Tuning a nanobody against a Methylobacterium nucleotidyltransferase

Our target was a predicted nucleotidyltransferase from Methylobacterium, possibly just one domain of the protein. The site was made mostly of helices and loops. Every structure and every effect on binding here came from computation, with no experiment behind it.

The target sequence: MQILQIHDVPPTAPIVVDPRAVLPILGQRAIRANWEVAGVARHGEALIVTGEEAADRLEALSRSTVRIPGGLLVELIHQTAQVIWGEFKAFEEGEEAPWVILRAIDSTWCEVETDDESVLDQVRRTFADVRAGLLAAVISTLRSRRADLEGRGVVSASVFGSTARGEERPDSDIDIVVDISPDVRISLTGFAVLQADLQEMLGRRVDLVEWRNLEPHLLPSVRRDAVQMF

The starting nanobody, numbered sequentially along its chain: QVQLVESGGGLVQAGGSLRLSCAASGFTFGDSLMWWYRQAPGKEREWVAAIYVSTGSTWYADSVKGRFTISRDNAKNTVYLQMNSLKPEDTAVYYCNVLIFRPGEPAEQYWGQGTQVTVSA

Predicted complex (target, then binder):
Amino acid sequence: MQILQIHDVPPTAPIVVDPRAVLPILGQRAIRANWEVAGVARHGEALIVTGEEAADRLEALSRSTVRIPGGLLVELIHQTAQVIWGEFKAFEEGEEAPWVILRAIDSTWCEVETDDESVLDQVRRTFADVRAGLLAAVISTLRSRRADLEGRGVVSASVFGSTARGEERPDSDIDIVVDISPDVRISLTGFAVLQADLQEMLGRRVDLVEWRNLEPHLLPSVRRDAVQMF
Amino acid sequence: QVQLVESGGGLVQAGGSLRLSCAASGFTFGDSLMWWYRQAPGKEREWVAAIYVSTGSTWYADSVKGRFTISRDNAKNTVYLQMNSLKPEDTAVYYCNVLIFRPGEPAEQYWGQGTQVTVSA
């Protein structure tokens, strides 16, 4: 399934940042679907929602496996003030796998995960700041700059850590590990410039390391999680 | 023990009306969200109308909006579905169900047995 991230932050109303703004604009398939409410298990976060009675109701749903119709979920969620952390999964009748998932990530972006192209298109048409998921964006950006990076001595580049696992938080660094050609003498200053350039390309803090300089206790986990871009 | 008993189903001609009842017991009626589903033969189950008993707020599926009205009688612990301008496509088994919220506990869902509604052309 593809992931889109909605980063819209309107100056007057933050309601477009969370599932409250997304769920009503999904097609009739979403409105008729049966929805589960939960925390974001991938990040180890419980449902966090603000508002009075409606927030308590959503929290009670998140502690159960009860599924409710999308039309009712729209009404309940609109009675809340904000969804800070939450995961909302839609199921067709009799299906065990969800066909769309909405996530609120620390009140900073909303994720839409689906294979339904009409939903993906509706999201792109409705919201102004829609991005690919971070892992996909990192891979695409660095592959587009491959010739420049190779000209600077980068032989291989991989992403690891929370970004590689899809567990990034709003303040997470992008962890990148590289091989530098033995024919290139890169100084500490040159390496710091490369890191700064990657941060500018990606718009986000980068923690850059070489494979040969990686701390030995981290090596097993980095090898397990690394996603090679080139 | 939670109990939901539907009644009021039957055979009616197109354009006619029926009133369904759902008598509830075994829980605090005012702390519940209650709604009607329906399921026609060979079709997916669909929700029809819902009510927050505590506030009286109501919601309707687009297919029934303007024709069906959900209501409550707190003194009788009963939810009603008034169905007007019935069409053959309204033929289904109608199920009452409830979502119960108890302090500090997960939400729990219960279903009635259903009542048949048949609308003849």

On the target, a helix carrying Arg57, Ala60, Leu61 and Arg63 led into a loop with Val66, Ile68 and Pro69, then a helix with Leu72, Glu75 and Leu76. Gln28, Ile31, Arg32, Asn34 and Glu93 also belonged to the site. Each trial mutated the template, meaning the best design so far. The first template was the starting nanobody, which had no reliable modelled placement on the target.

We began in CDR3 with F101P, which was predicted to diminish binding. Proline removed an aromatic ring and restricted the backbone, but neither design docked convincingly, so contacts could not explain the loss.

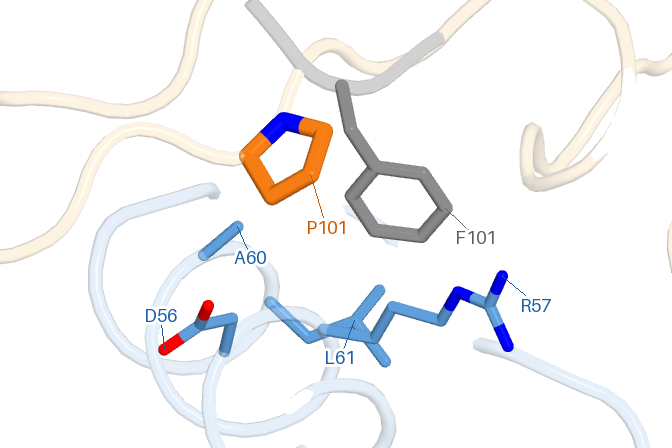
F101P near target Asp56, Arg57, Ala60 and Leu61, with the old side chain gray, the new one orange and target residues blue. Here and below, any dashes link polar atoms that lie close in one sampled model; the text counts only contacts that most of the models share.

S54H + P106L, in CDR2 and CDR3, was also predicted to diminish binding. Both side chains grew, but there was still no trustworthy complex to interpret, and the starting sequence remained the template.

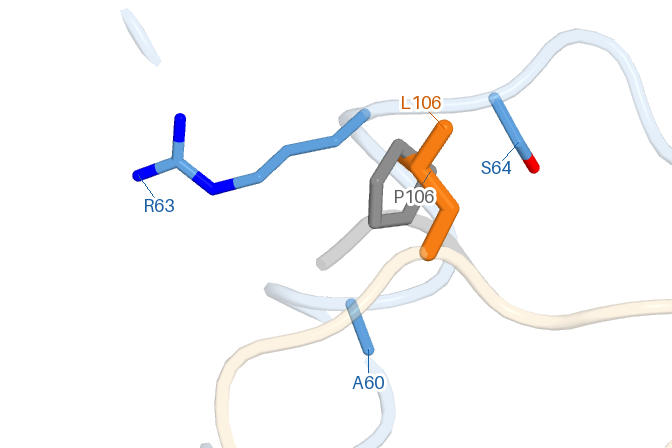
P106L near target Ala60, Arg63 and Ser64.

Next came L33F in CDR1, and it was predicted to boost binding greatly. Where Leu33 had no dependable contacts, Phe33 lay against the target's Leu72 and Leu76 in a well-defined complex. The broad, nonpolar ring probably covered these helix leucines better. This design became the template.

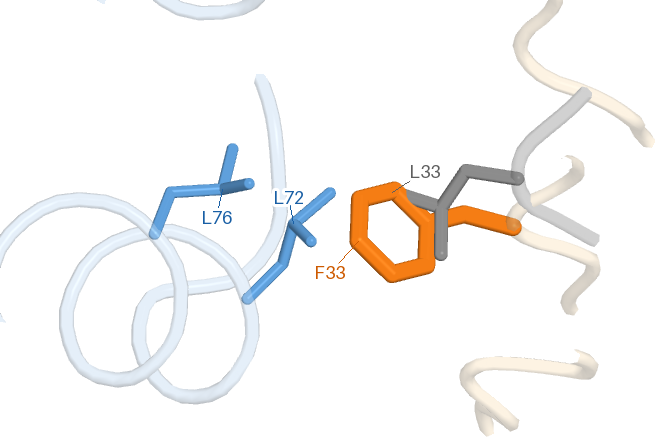
L33F with target Leu72 and Leu76.

Q109W, in CDR3, was predicted to diminish binding sharply. Gln109 had rested on the target's Val66, whereas the tryptophan variant found no settled position. Although valine is hydrophobic, an indole may have been too bulky beside that loop.

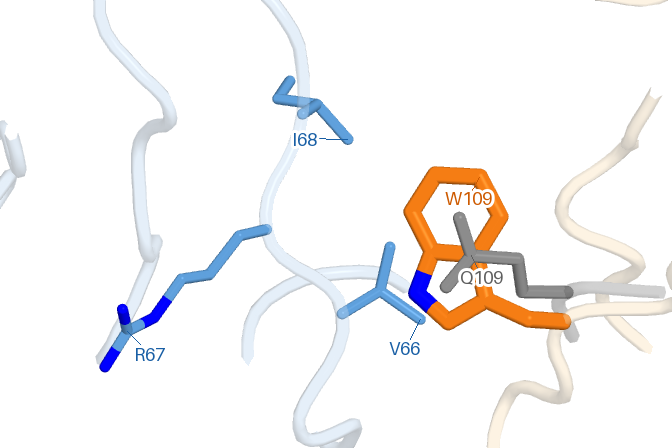
Q109W, overlaid on the template's pose, near target Val66, Arg67 and Ile68.

With F33R, predicted binding diminished steeply. The ring that had covered the target's Leu72 and Leu76 gave way to a flexible, charged side chain, and the docking became uncertain. Leucines offer nothing to compensate a charge, which likely made arginine a poor partner.

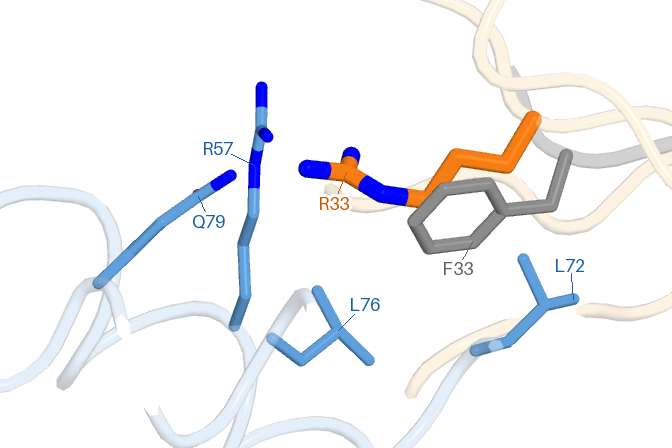
F33R near target Arg57, Leu72, Leu76 and Gln79.

F101V was likewise predicted to diminish binding greatly. In the template, Phe101 lay across the target's Arg57, Ala60 and Leu61, while the variant could not be placed reliably. Valine kept the hydrophobic character but presumably lacked the reach and flat face to span that helix.

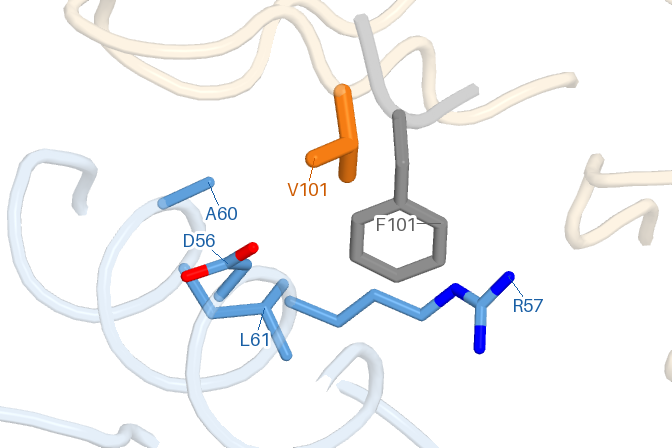
F101V near target Asp56, Arg57, Ala60 and Leu61.

For P106H, the prediction was much diminished binding. Pro106 had sat against the target's Arg63, and with histidine no clear binding mode remained. Proline may have served both as a compact contact and as a brace for CDR3.

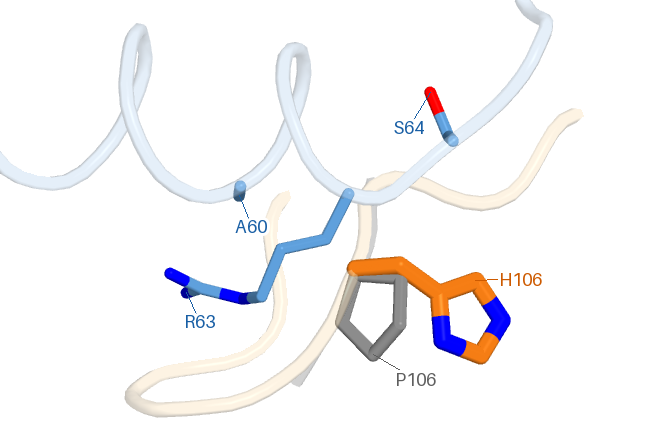
P106H near target Ala60, Arg63 and Ser64.

L99F, near the base of CDR3, was predicted to diminish binding severely. Leu99 had nestled against the target's Leu61 and Val66, and the mutant lost its defined placement. The same exchange had helped at binder position 33, but here the space was probably too tight for a ring.

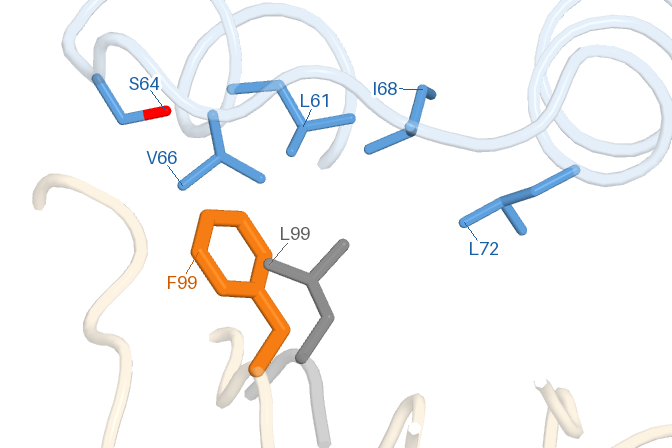
L99F near target Leu61, Ser64, Val66, Ile68 and Leu72.

Predicted binding also diminished heavily with L99T + A107E, which left no credible complex. Besides the contacts of Leu99, the template had Ala107 tucked against the target's Ala60 and Leu61, with a hydrogen bond between the two alanines' backbones. Threonine offered less nonpolar surface, and glutamate brought bulk and charge to a close approach. Either could have been responsible.

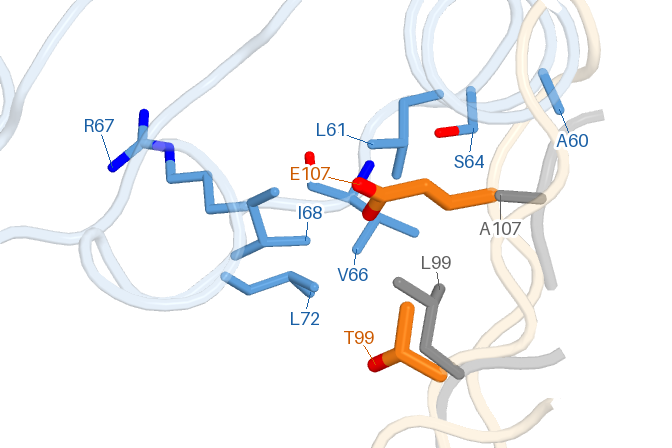
L99T + A107E, overlaid on the template's pose, near target Ala60, Leu61, Val66 and Ile68.

F101Y + Q109F was predicted to diminish binding by a wide margin, again leaving the docking unresolved. It added a hydroxyl to the ring that had touched the target's Arg57, Ala60 and Leu61, and put a ring where glutamine had met Val66. The latter echoed Q109W, though this trial could not separate the two mutations.

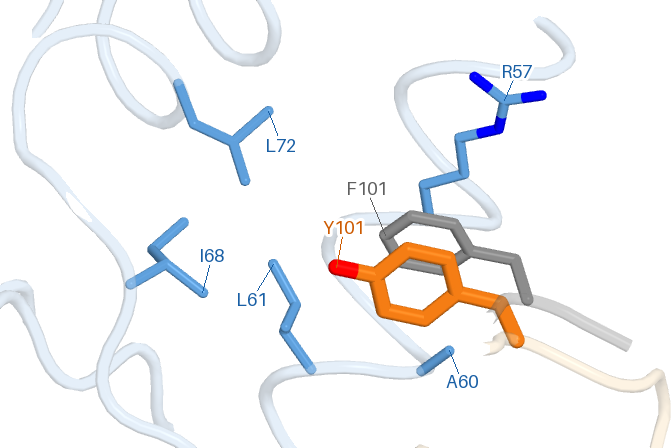
F101Y, overlaid on the template's pose, near target Arg57, Ala60, Leu61, Ile68 and Leu72.

We then tried W35D + L99I, in CDR1 and CDR3, and the pair was predicted to boost binding greatly. Trp35 had leaned on the target's Pro69, which Asp35 only grazed. Leu99 had contacted the target's Leu61 and Val66, while Ile99 contacted Val66 and Ile68. In the binder's framework, Asp62 lost its contact and salt bridge with the target's Arg32 and settled against Gln28.

Those contacts did not readily explain so large a gain. Removing the tryptophan may have let the surfaces settle differently, or isoleucine may have fitted the nonpolar loop better. Neither was tested alone, and both joined Phe33 in the new template.

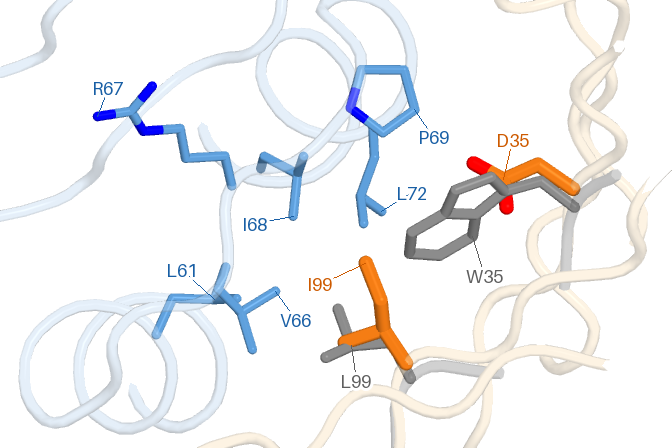
W35D + L99I with target Leu61, Val66, Ile68 and Pro69.

On that template, P106H + Q109W was predicted to diminish binding sharply. Pro106 had been touching the target's Arg63 and Ser64, and Gln109 its Val66, but the variant had no dependable placement. Each mutation had been unfavorable alone, and the new background did not rescue the pair.

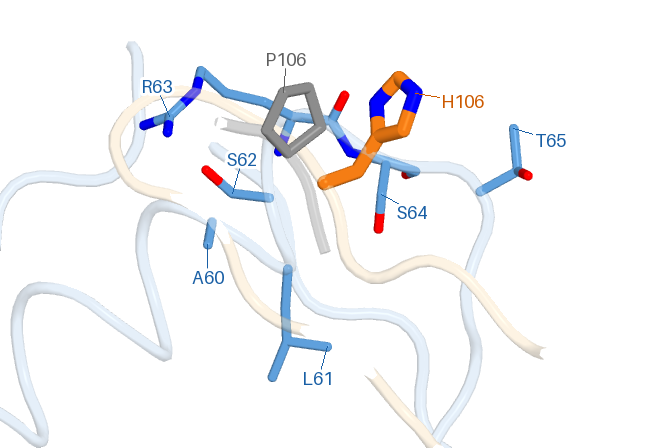
P106H, overlaid on the template's pose, near target Ala60, Arg63 and Ser64.

S57Y + G104F, in CDR2 and CDR3, gave greatly diminished predicted binding. The binder's Ser57 had made a hydrogen bond to the target's Glu75, and Gly104 had just brushed Arg63. With two rings added, the complex became uncertain. Tyrosine may have been too long to keep that bond, or the loop may have needed glycine's flexibility.

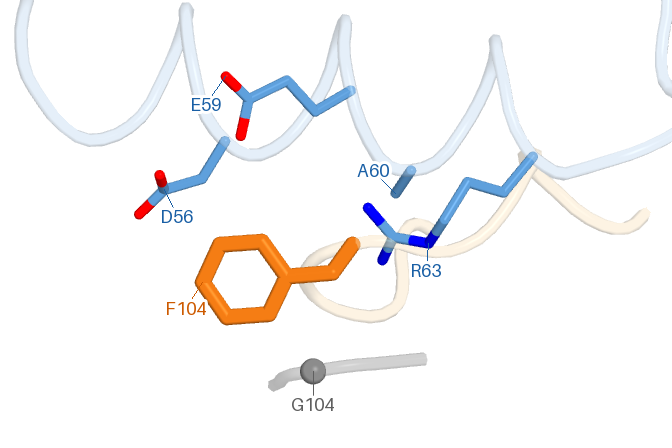
G104F, overlaid on the template's pose, near target Asp56, Glu59, Ala60 and Arg63.

F101N + E105D, too, was predicted to diminish binding greatly, with no clear docking left. Phe101 had covered the target's Arg57 and Leu61, and Glu105 had a backbone-mediated hydrogen bond to Arg63. Aspartate could in principle have kept such a bond. Given the valine result, losing the ring seemed the likelier cause, although it was not isolated.

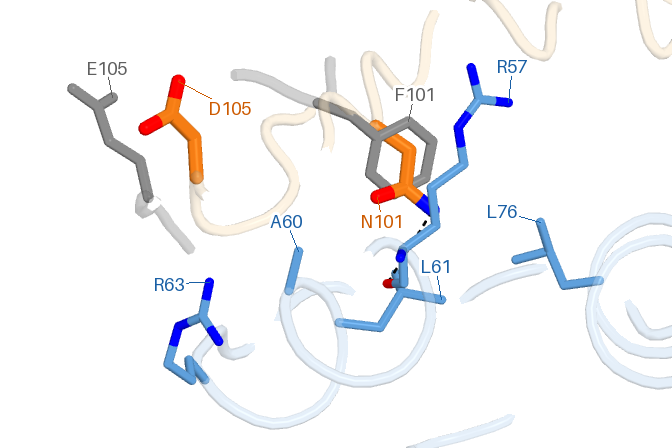
F101N + E105D near target Arg57, Ala60, Leu61, Arg63 and Leu76.

S54P, in CDR2, was predicted to leave binding essentially unchanged. Serine and proline both only skimmed the target's Arg57, suggesting that little depended on this contact. The binder's Asp62 regained its salt bridge to Arg32 but left Gln28, while its Trp47 lost contact with Arg32 and its Ile99 with Ile68. These shifts apparently balanced out, and the template kept its serine.

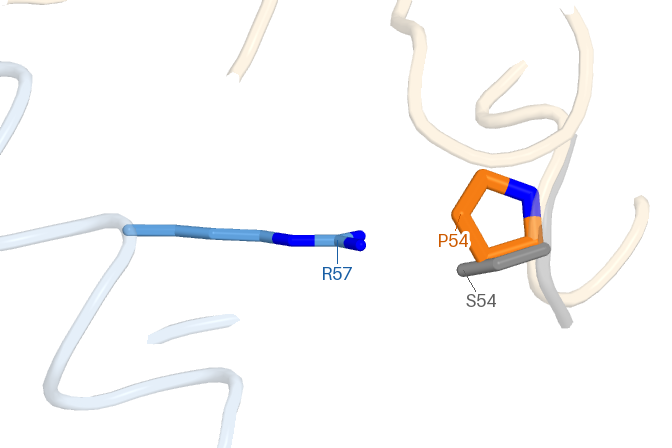
S54P beside target Arg57.

S54P + Q109W was predicted to diminish binding steeply. The template's light touch on the target's Arg57 and its glutamine contact with Val66 gave way to an unresolved complex. Since S54P alone was neutral, the result pointed to Trp109, consistent with the earlier suspicion of crowding.

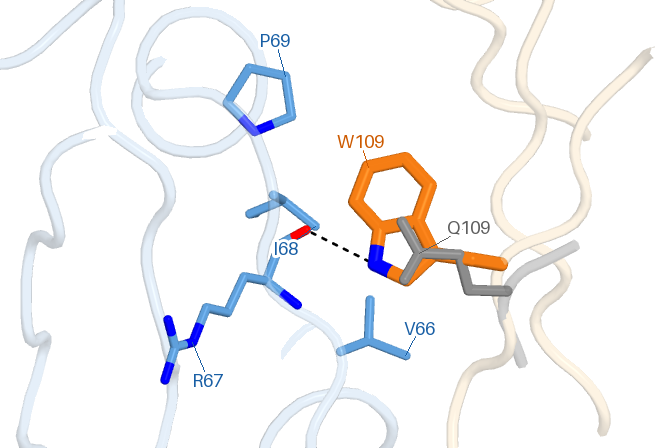
Q109W near target Val66, Arg67, Ile68 and Pro69.

For D31W + P106W, in CDR1 and CDR3, predicted binding was greatly diminished. The binder's Asp31 had formed a salt bridge with the target's Arg57, while sitting close to the like-charged Glu53, and Pro106 had met Arg63 and Ser64. The variant could not be docked with confidence. Any relief of charge repulsion was apparently outweighed by losing the salt bridge, the proline or both, or by the added bulk.

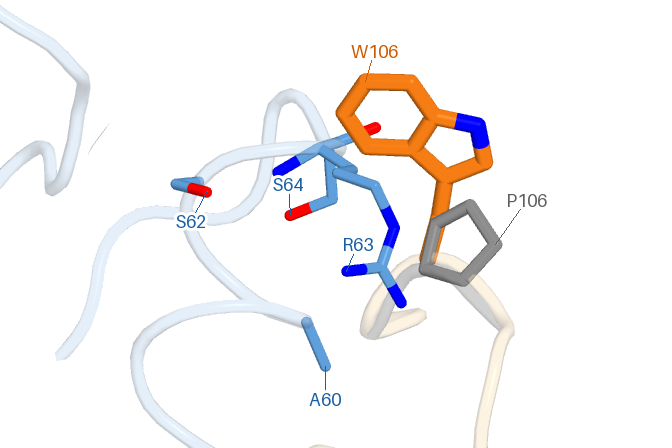
P106W, overlaid on the template's pose, near target Ala60, Ser62, Arg63 and Ser64.

The best design overall therefore carried L33F + W35D + L99I. It was predicted to bind far better than the start, although its modelled interface was only moderately certain.

Its sequence: QVQLVESGGGLVQAGGSLRLSCAASGFTFGDSFMDWYRQAPGKEREWVAAIYVSTGSTWYADSVKGRFTISRDNAKNTVYLQMNSLKPEDTAVYYCNVIIFRPGEPAEQYWGQGTQVTVSA

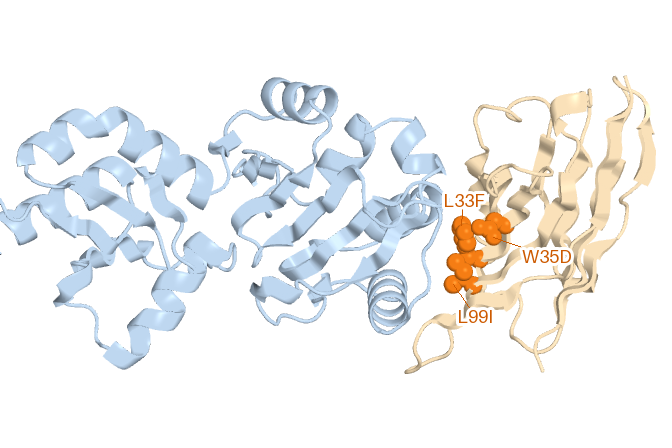
The final complex, with the target pale blue, the binder pale orange and the side chains that differ from the start as orange spheres.

So what did this target want? The predictions favored nonpolar side chains of well-matched size over its hydrophobic patch. The binder's Phe33 ended up on Pro69 and Leu72, Phe101 on Arg57 and Leu61, and the smaller, aliphatic Ile99 on Val66 and Ile68. That isoleucine was favored together with Asp35. They also favored keeping CDR3 compact against the target's helix, with Pro106 at Arg63 and Ser64, Ala107 bonded to the Ala60 backbone, and Gln109 beside Val66.

Around this core, the model retained polar links from the binder's Asp31 to Arg57 and from its Ser57 to Glu75. The binder's Tyr52 hydrogen-bonded to Arg57 and lay along Leu72, Glu75 and Leu76, while Trp59 covered Gly71 and Glu75. From the framework, Trp47 met Ile31, Arg32 and Pro69, Tyr37 bonded to Asn34, and Arg45 paired with Glu93. None of these last five binder residues was mutated, so their importance was only inferred.

The predictions argued against a positive charge at binder position 33, rings at 99 or 109, and replacing Phe101 or Pro106. They favored an aromatic ring where there was a broad nonpolar surface to cover, and restraint where the loop already fitted closely.